Biochemist: The target is a bacterial lipoyl-binding domain-containing protein, possibly just one domain of it, and the binder is a 94-residue minibinder.

Target sequence: MHSTVSRVAVEVGDSVKAGDVVIVLEAMKMEYTVTSPYAGVVTGLPAAEGSTVEGGAILAVIEEKDEQ

Starting binder: SNKKREEINLSPENFMQEIILPNFSKKIEESDDPDKELIKVKKELEEVREFMIEDIKEEVKDEKERKRLIKETEEQSKIVSKKLEKVAEKKKNQ

Structure prediction before any mutation:
């Protein structure tokens, strides 16, 4: 299913906590929040706000940090 | 405790487990009537499953990979459905 990235709530380099919203997707006339599974740093955001993405697309890369 | 790297992606497993399940679980947890909400989210889950399968059929040209992804999508939908039942049961007991 094609999805639209309706919002990118973070930037590369941002620290996030588990449950923080990273991206909001729109598909099937519904919004789905994409949250971080753990505390970490956003190291990649290959999908742009307003773009469409397809199955298998990488939306975000988060590296867990236990140093902070 | 070591560095862990997670790619948030739209593979069938990740989409179902990391996006659909948390979003639908939240709907149940915030509901005043978890049994009624469970029925609604299970119907929505079937719609999601159908759209994912249709998308795979249109976009994945390799037959072997297409069949694998459809099978994975069907399996993940069943797993998510069972997990949503447990979420509703837990909410009822609160």
């Amino acid at each position: 299913m094609h999805s639209t990235v309706s919002r990118v709530a973070v930037e590369v380099g941002d620290s996030v906590k588990a449950g923080d919203v990273v991206i909001v997707l729109e598909a099937m006339k519904m919004e789905y929040t994409v949250t971080s599974p753990y505390a970490g740093v956003v190291t990649g955001l290959p999908a742009a706000e307003g773009s469409t993405v397809e199955g298998g697309a990488i939306l975000a890369v988060i590296e867990e940090k236990d140093e902070q | 405790s070591n560095k862990k790297r997670e790619e948030i992606n739209l593979s069938p497993e990740n989409f179902m487990q990391e996006i659909i399940l948390p979003n639908f679980s939240k709907k149940i947890e915030e509901s005043d009537d978890p049994d009624k909400e469970l029925i609604k989210v299970k119907k929505e889950l079937e719609e999601v499953r159908e759209f994912m399968i249709e998308d795979i059929k249109e976009e994945v040209k390799d037959e072997k990979e297409r069949k694998r992804l459809i099978k994975e999508t069907e399996e993940q939908s069943k797993i998510v459905s069972k997990k949503l039942e447990k979420v509703a049961e837990k909410k009822k007991n609160q």

Where do they meet?

Structural biologist: The binder's strand pairs with the target's backbone from L59 to I62, while its helices cover target M1, M28, Y32 and V34. All structures and outcomes here are computed predictions, untested by experiment.

Biochemist: What does a trial of K4N/N9W/D55L do?

Structural biologist: It is expected to reduce affinity sharply. Originally K4 meets target Y38 and E64, N9 target I58, and D55 target M1. The altered binder cannot be placed reliably, so contacts cannot say which swap is responsible. The starting binder remains the working design.

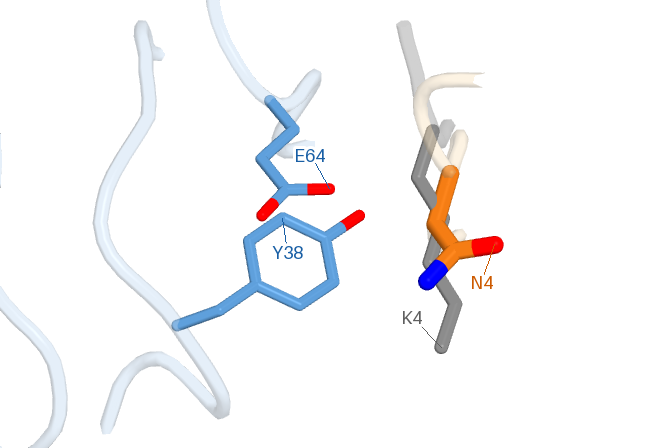
K4N near target Y38 and E64, with the old side chain gray, the new one orange and target residues blue. Only one of the repeated predictions is pictured each time, with dashes for its possible hydrogen bonds; a bond that most other predictions lack is treated as absent in the text.

Biochemist: And K4N alone?

Structural biologist: Expected affinity is about the same, so it is set aside. Asparagine keeps this loop's contacts with target Y38 and E64 and adds hydrogen bonds to both, without evident benefit.

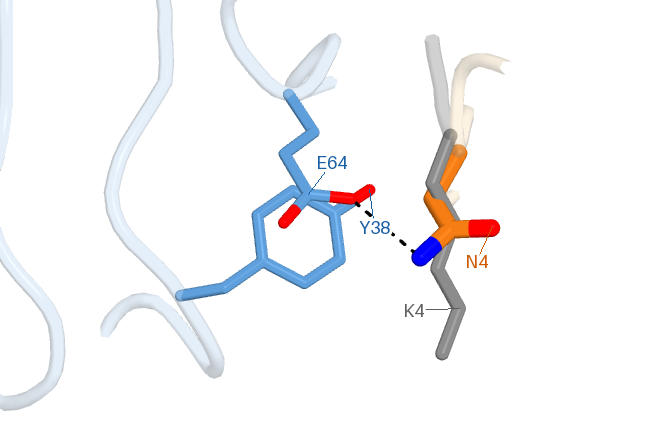
K4N beside target Y38 and E64.

Biochemist: What about N14G, in the first helix?

Structural biologist: That swap is expected to enhance affinity and joins the working design. Neither residue makes steady contact with the target. Binder R5 gains a salt bridge to target E63, so the effect may be indirect.

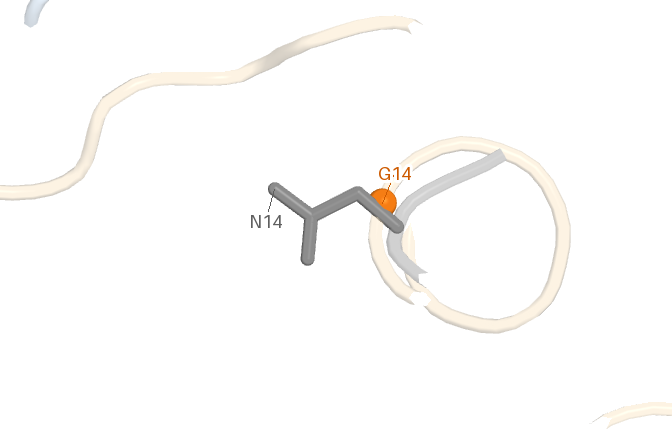
N14G, with no target residue close enough to draw.

Biochemist: Suppose we add K4N/S11T?

Structural biologist: Predicted affinity rises, and both swaps stay. N4 again adds hydrogen bonds to target Y38 and E64, while T11, like serine, only grazes target G56. Since K4N alone was neutral earlier, threonine or the combination may matter, but the contacts don't show how.

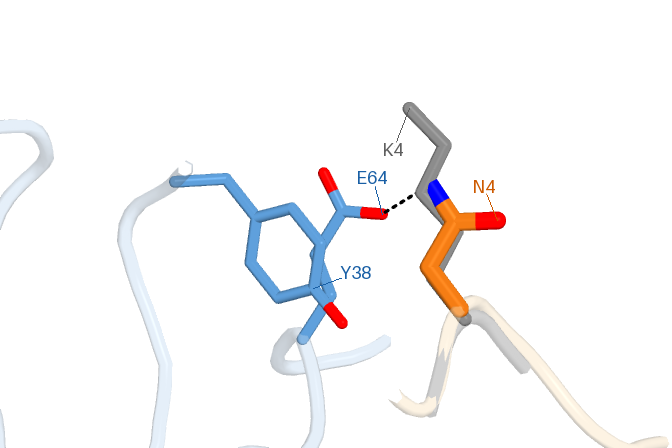
K4N with target Y38 and E64.

Biochemist: How does E6L/D55L fare?

Structural biologist: It is expected to reduce affinity and is dropped. In the strand, L6 keeps glutamate's contacts with target P37, Y38 and I62. In the second helix, L55 lies against target H2, giving up aspartate's contact with target M1 and the hydrogen bond to its backbone. Binder F15 also loses that methionine, so a loosened hold there is a plausible cause.

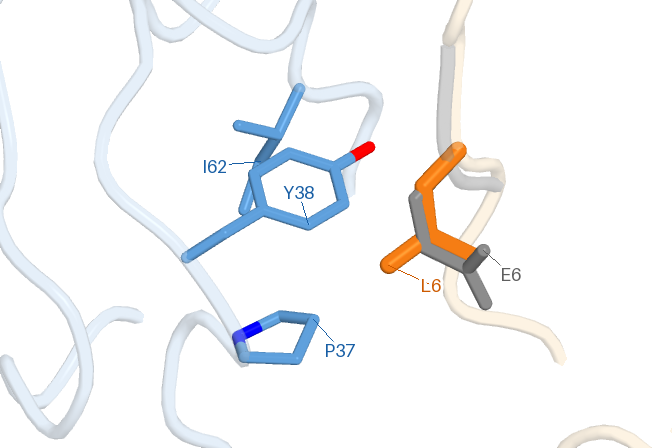
E6L beside target P37, Y38 and I62.

Biochemist: And K3E/D55N?

Structural biologist: Little change in affinity is expected, and neither is kept. Position 3 loses only glancing contacts with target E64 and D66. N55 still rests against target M1 without the hydrogen bond, which binder E59 now supplies, perhaps compensating.

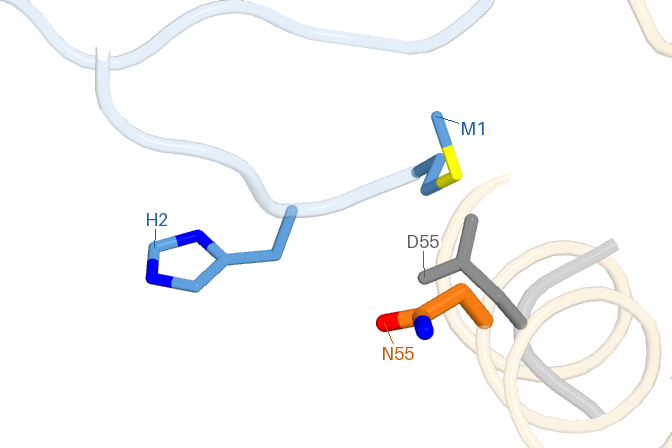
D55N near target M1 and H2.

Biochemist: What comes of E18G/I20L/V48I in the helices?

Structural biologist: Predicted affinity holds level, so the working design stands. G18 loses a faint touch with target P37. L20 still meets target Y32 and I48 target M28, suggesting that both spots tolerate similar hydrophobic side chains.

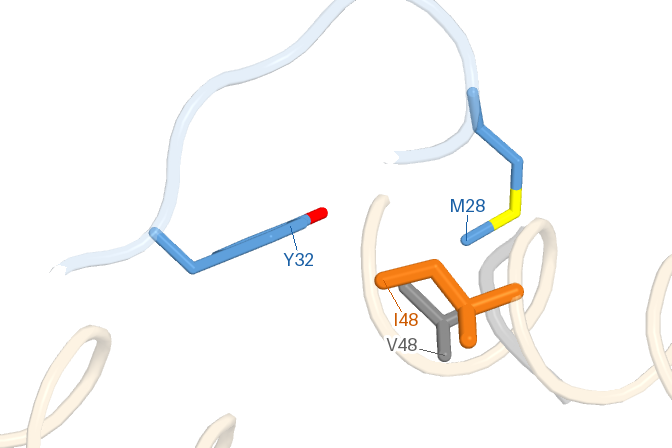
V48I near target M28 and Y32.

Biochemist: How about N4K/E6Y/I20L?

Structural biologist: This trial is expected to leave affinity much as it is, and isn't adopted. K4 retains only the backbone pairing with target E64, while Y6 and L20 preserve their predecessors' contacts. Binder F15 and E44 gain contacts with target Y32, possibly offsetting the loop's losses.

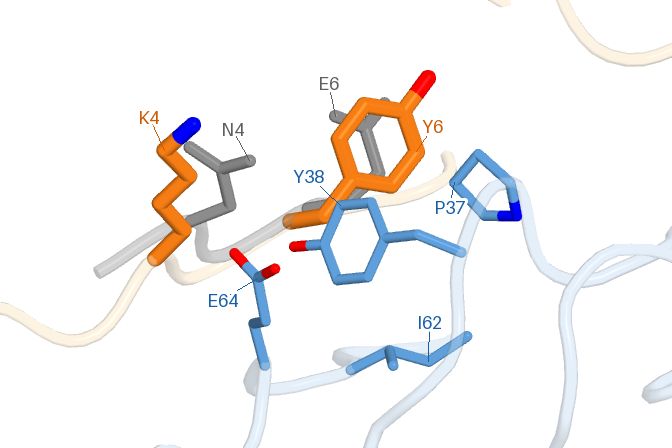
E6Y and N4K with target P37, Y38, I62 and E64.

Biochemist: What do the loop swaps K3Y/T11Y do?

Structural biologist: They are expected to reduce affinity greatly and are discarded. Y3 merely brushes target E64, and Y11 presses against target G56, which threonine only skimmed. A bulky ring might strain that loop, but the contacts don't explain so large a loss.

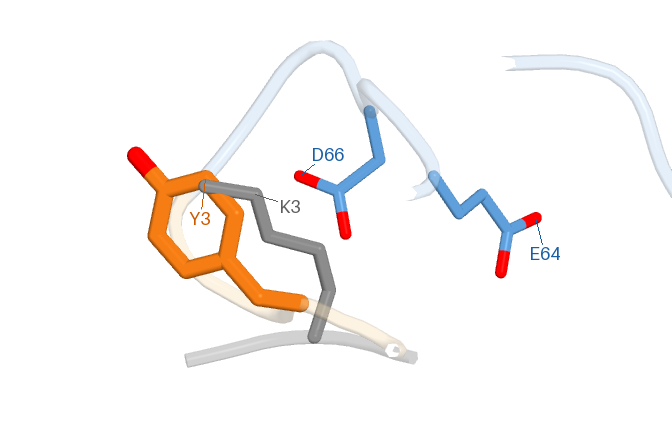
K3Y near target E64 and D66.

Biochemist: And N4W/N23V?

Structural biologist: A steep fall in affinity is predicted, so neither stays. N23, in the first helix, lies against target Y32 and hydrogen-bonds to the side chain and backbone of target T33. Valine's side chain cannot make those bonds and scarcely reaches either residue. W4 still contacts target Y38 and E64 but loses the hydrogen bond to the tyrosine. I suspect N23V, though it isn't isolated.

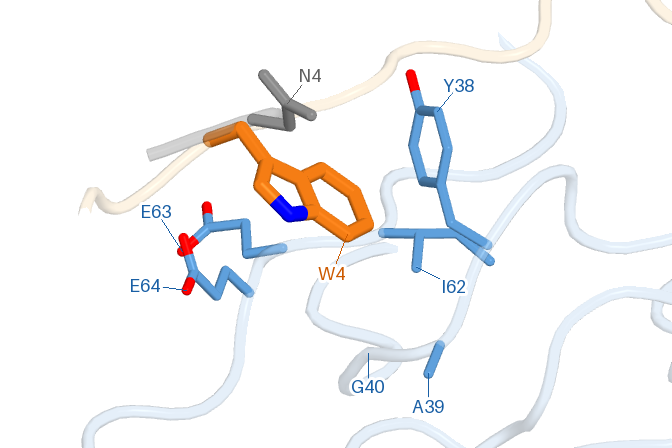
N4W among target Y38, I62, E63 and E64.

Biochemist: What happens with I8L/N9Y/F15T?

Structural biologist: Expected affinity drops a long way, and the set is rejected. L8 keeps the strand pairing, but its side chain shifts from target V34 to P37. Y9 stays on target I58. In the first helix, F15 had covered target M1 and M28, whereas the small threonine hardly reaches even the former. Either lost hydrophobic contact could contribute.

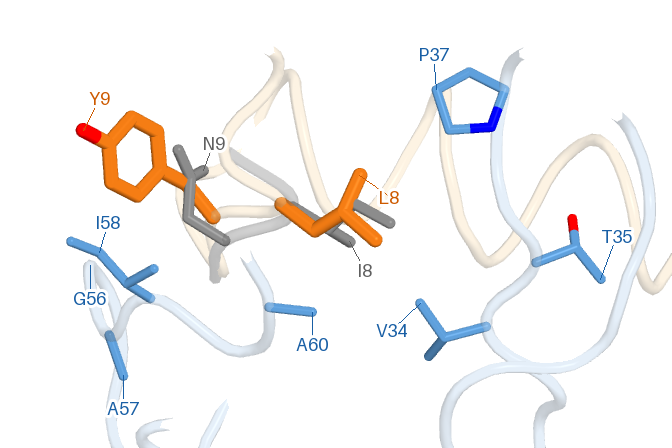
I8L and N9Y near target V34, P37, I58 and A60.

Biochemist: And with F15Y/I19T/M52F?

Structural biologist: These are expected to reduce affinity severely, so none is carried forward. Y15 keeps target M1 but loses M28, and T19 largely withdraws from target Y32 and V34, where isoleucine nestled. F52 makes fuller contact with target M1. Adding hydroxyls over this hydrophobic patch probably costs more than that gains.

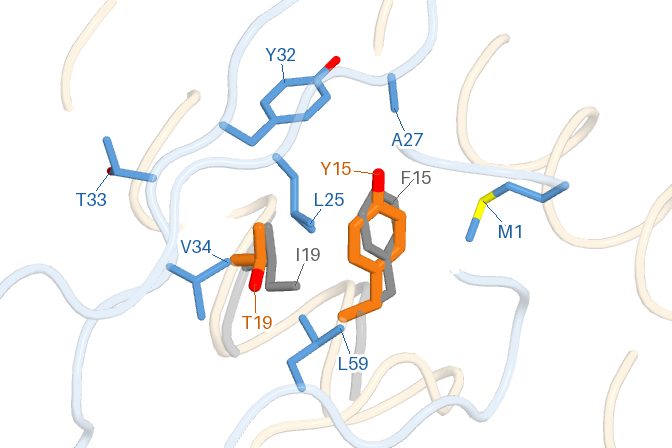
F15Y and I19T near target M1, L25, Y32 and V34.

Biochemist: Where does E6V/E18Q/I20L lead?

Structural biologist: It is expected to enhance affinity, and all three enter the working design. Valine, which generally suits strands, keeps glutamate's contacts and adds side-chain packing with target I62. Q18 loses a light touch with target P37, and L20 stays against target Y32, which binder F15 and E44 now also engage. Those gains accompanied I20L in a neutral trial too, so V6 may be the difference, though no swap can be credited alone.

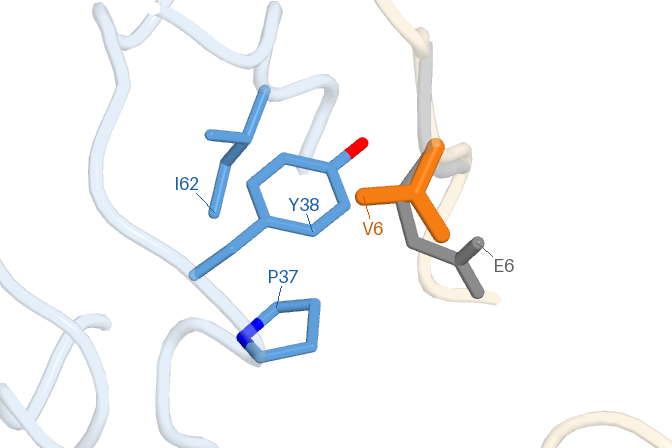
E6V beside target P37, Y38 and I62.

Biochemist: What about D55N by itself?

Structural biologist: Predicted affinity is essentially unchanged, and aspartate stays. Asparagine loses the hydrogen bond to target M1's backbone but remains against that residue, suggesting the bond itself is dispensable.

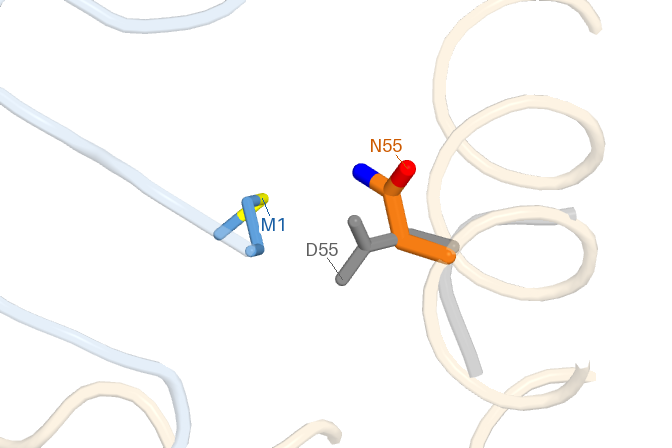
D55N beside target M1.

Biochemist: And F15Q/E44V?

Structural biologist: A large reduction in affinity is expected, so the pair is dropped. F15 had spanned target M1, L25, M28 and Y32; glutamine holds only the first, despite hydrogen-bonding to its backbone. V44, in the second helix, loses glutamate's hydrogen bond to target Y32. Either loss could matter.

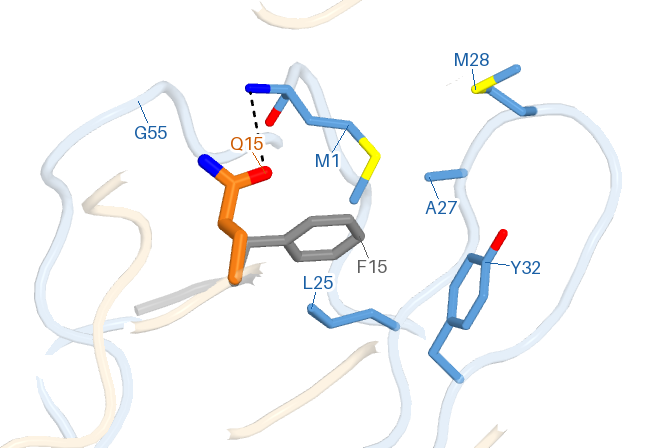
F15Q among target M1, L25, M28 and Y32.

Biochemist: How does the strand take V6Y/E7D/I8F?

Structural biologist: Affinity is predicted to fall sharply, and the working design is unchanged. Y6 loses valine's packing with target I62, and the shorter D7 scarcely reaches target I58. F8 keeps target V34 and adds T35, A60 and I62, with backbone pairing intact. Tyrosine at 6 was tolerated earlier, so D7 or crowding around F8 may contribute.

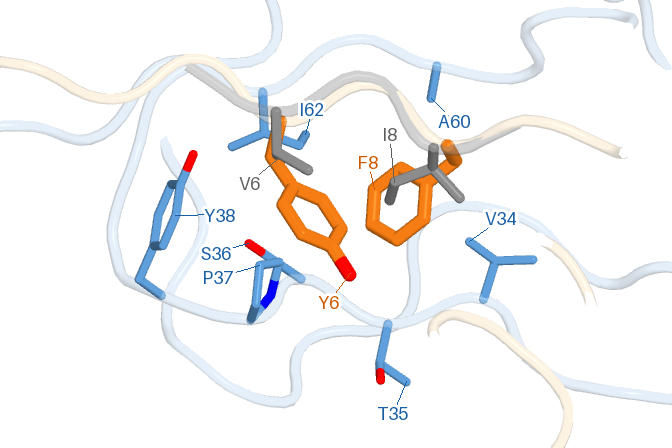
I8F and V6Y near target V34, T35, P37, Y38, A60 and I62.

Biochemist: What about V6H/E7T/F15Y?

Structural biologist: That is expected to reduce affinity and isn't kept. H6 loses packing with target P37 and I62, while T7 maintains contact with target I58. Y15 hydrogen-bonds to target S3 but leaves L25, M28 and Y32, perhaps because its hydroxyl draws the ring away.

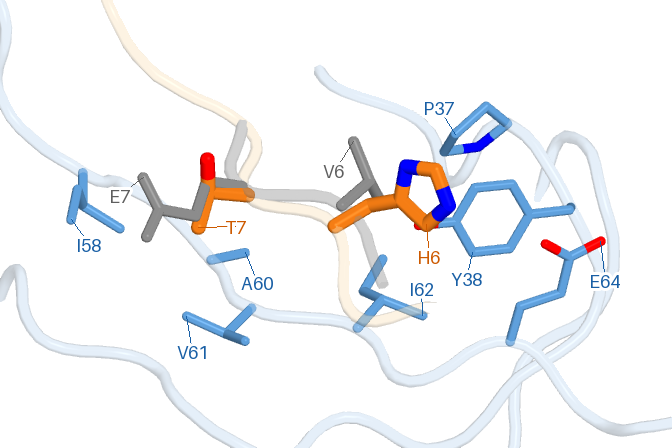
V6H and E7T near target P37, Y38, I58 and I62.

Biochemist: Which design is best overall?

Structural biologist: The one carrying K4N/E6V/S11T/N14G/E18Q/I20L. Together these are expected to enhance affinity greatly over the start, and the interface is predicted with confidence.

Final binder: SNKNRVEINLTPEGFMQQILLPNFSKKIEESDDPDKELIKVKKELEEVREFMIEDIKEEVKDEKERKRLIKETEEQSKIVSKKLEKVAEKKKNQ

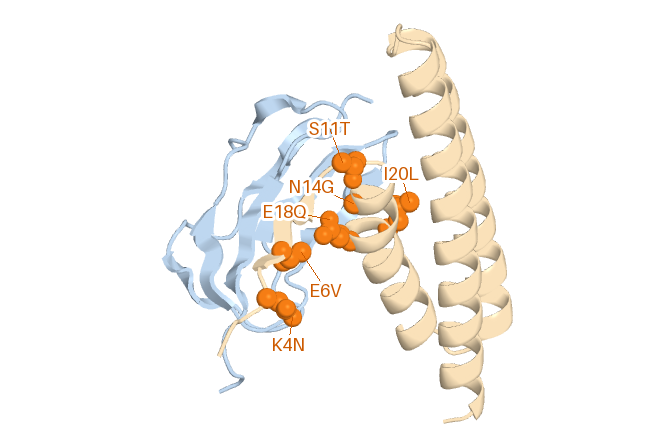
The final complex, with the target pale blue, the binder pale orange and side chains that differ from the start as orange spheres.

Biochemist: So what does this target want from a binder?

Structural biologist: The predictions favor backbone pairing through binder positions 6, 8 and 10, with moderately sized hydrophobic side chains: V6 against target P37, Y38 and I62, I8 against target V34, and L10 against target V53 and L59. On the first helix they favor phenylalanine at 15 over the target's methionine-rich patch, aliphatic residues at 19 and 20 against target Y32, and asparagine at 23 to hydrogen-bond with target T33. At 55, aspartate or asparagine preserves contact with target M1. Glycine at 14 is favored without any steady contact.

They lean against polar replacements at 15 and 19, valine at 23, leucine at 55, reshaping I8 and tyrosine at 11, although each warning comes from combined swaps. Added contacts alone don't reliably raise predicted affinity.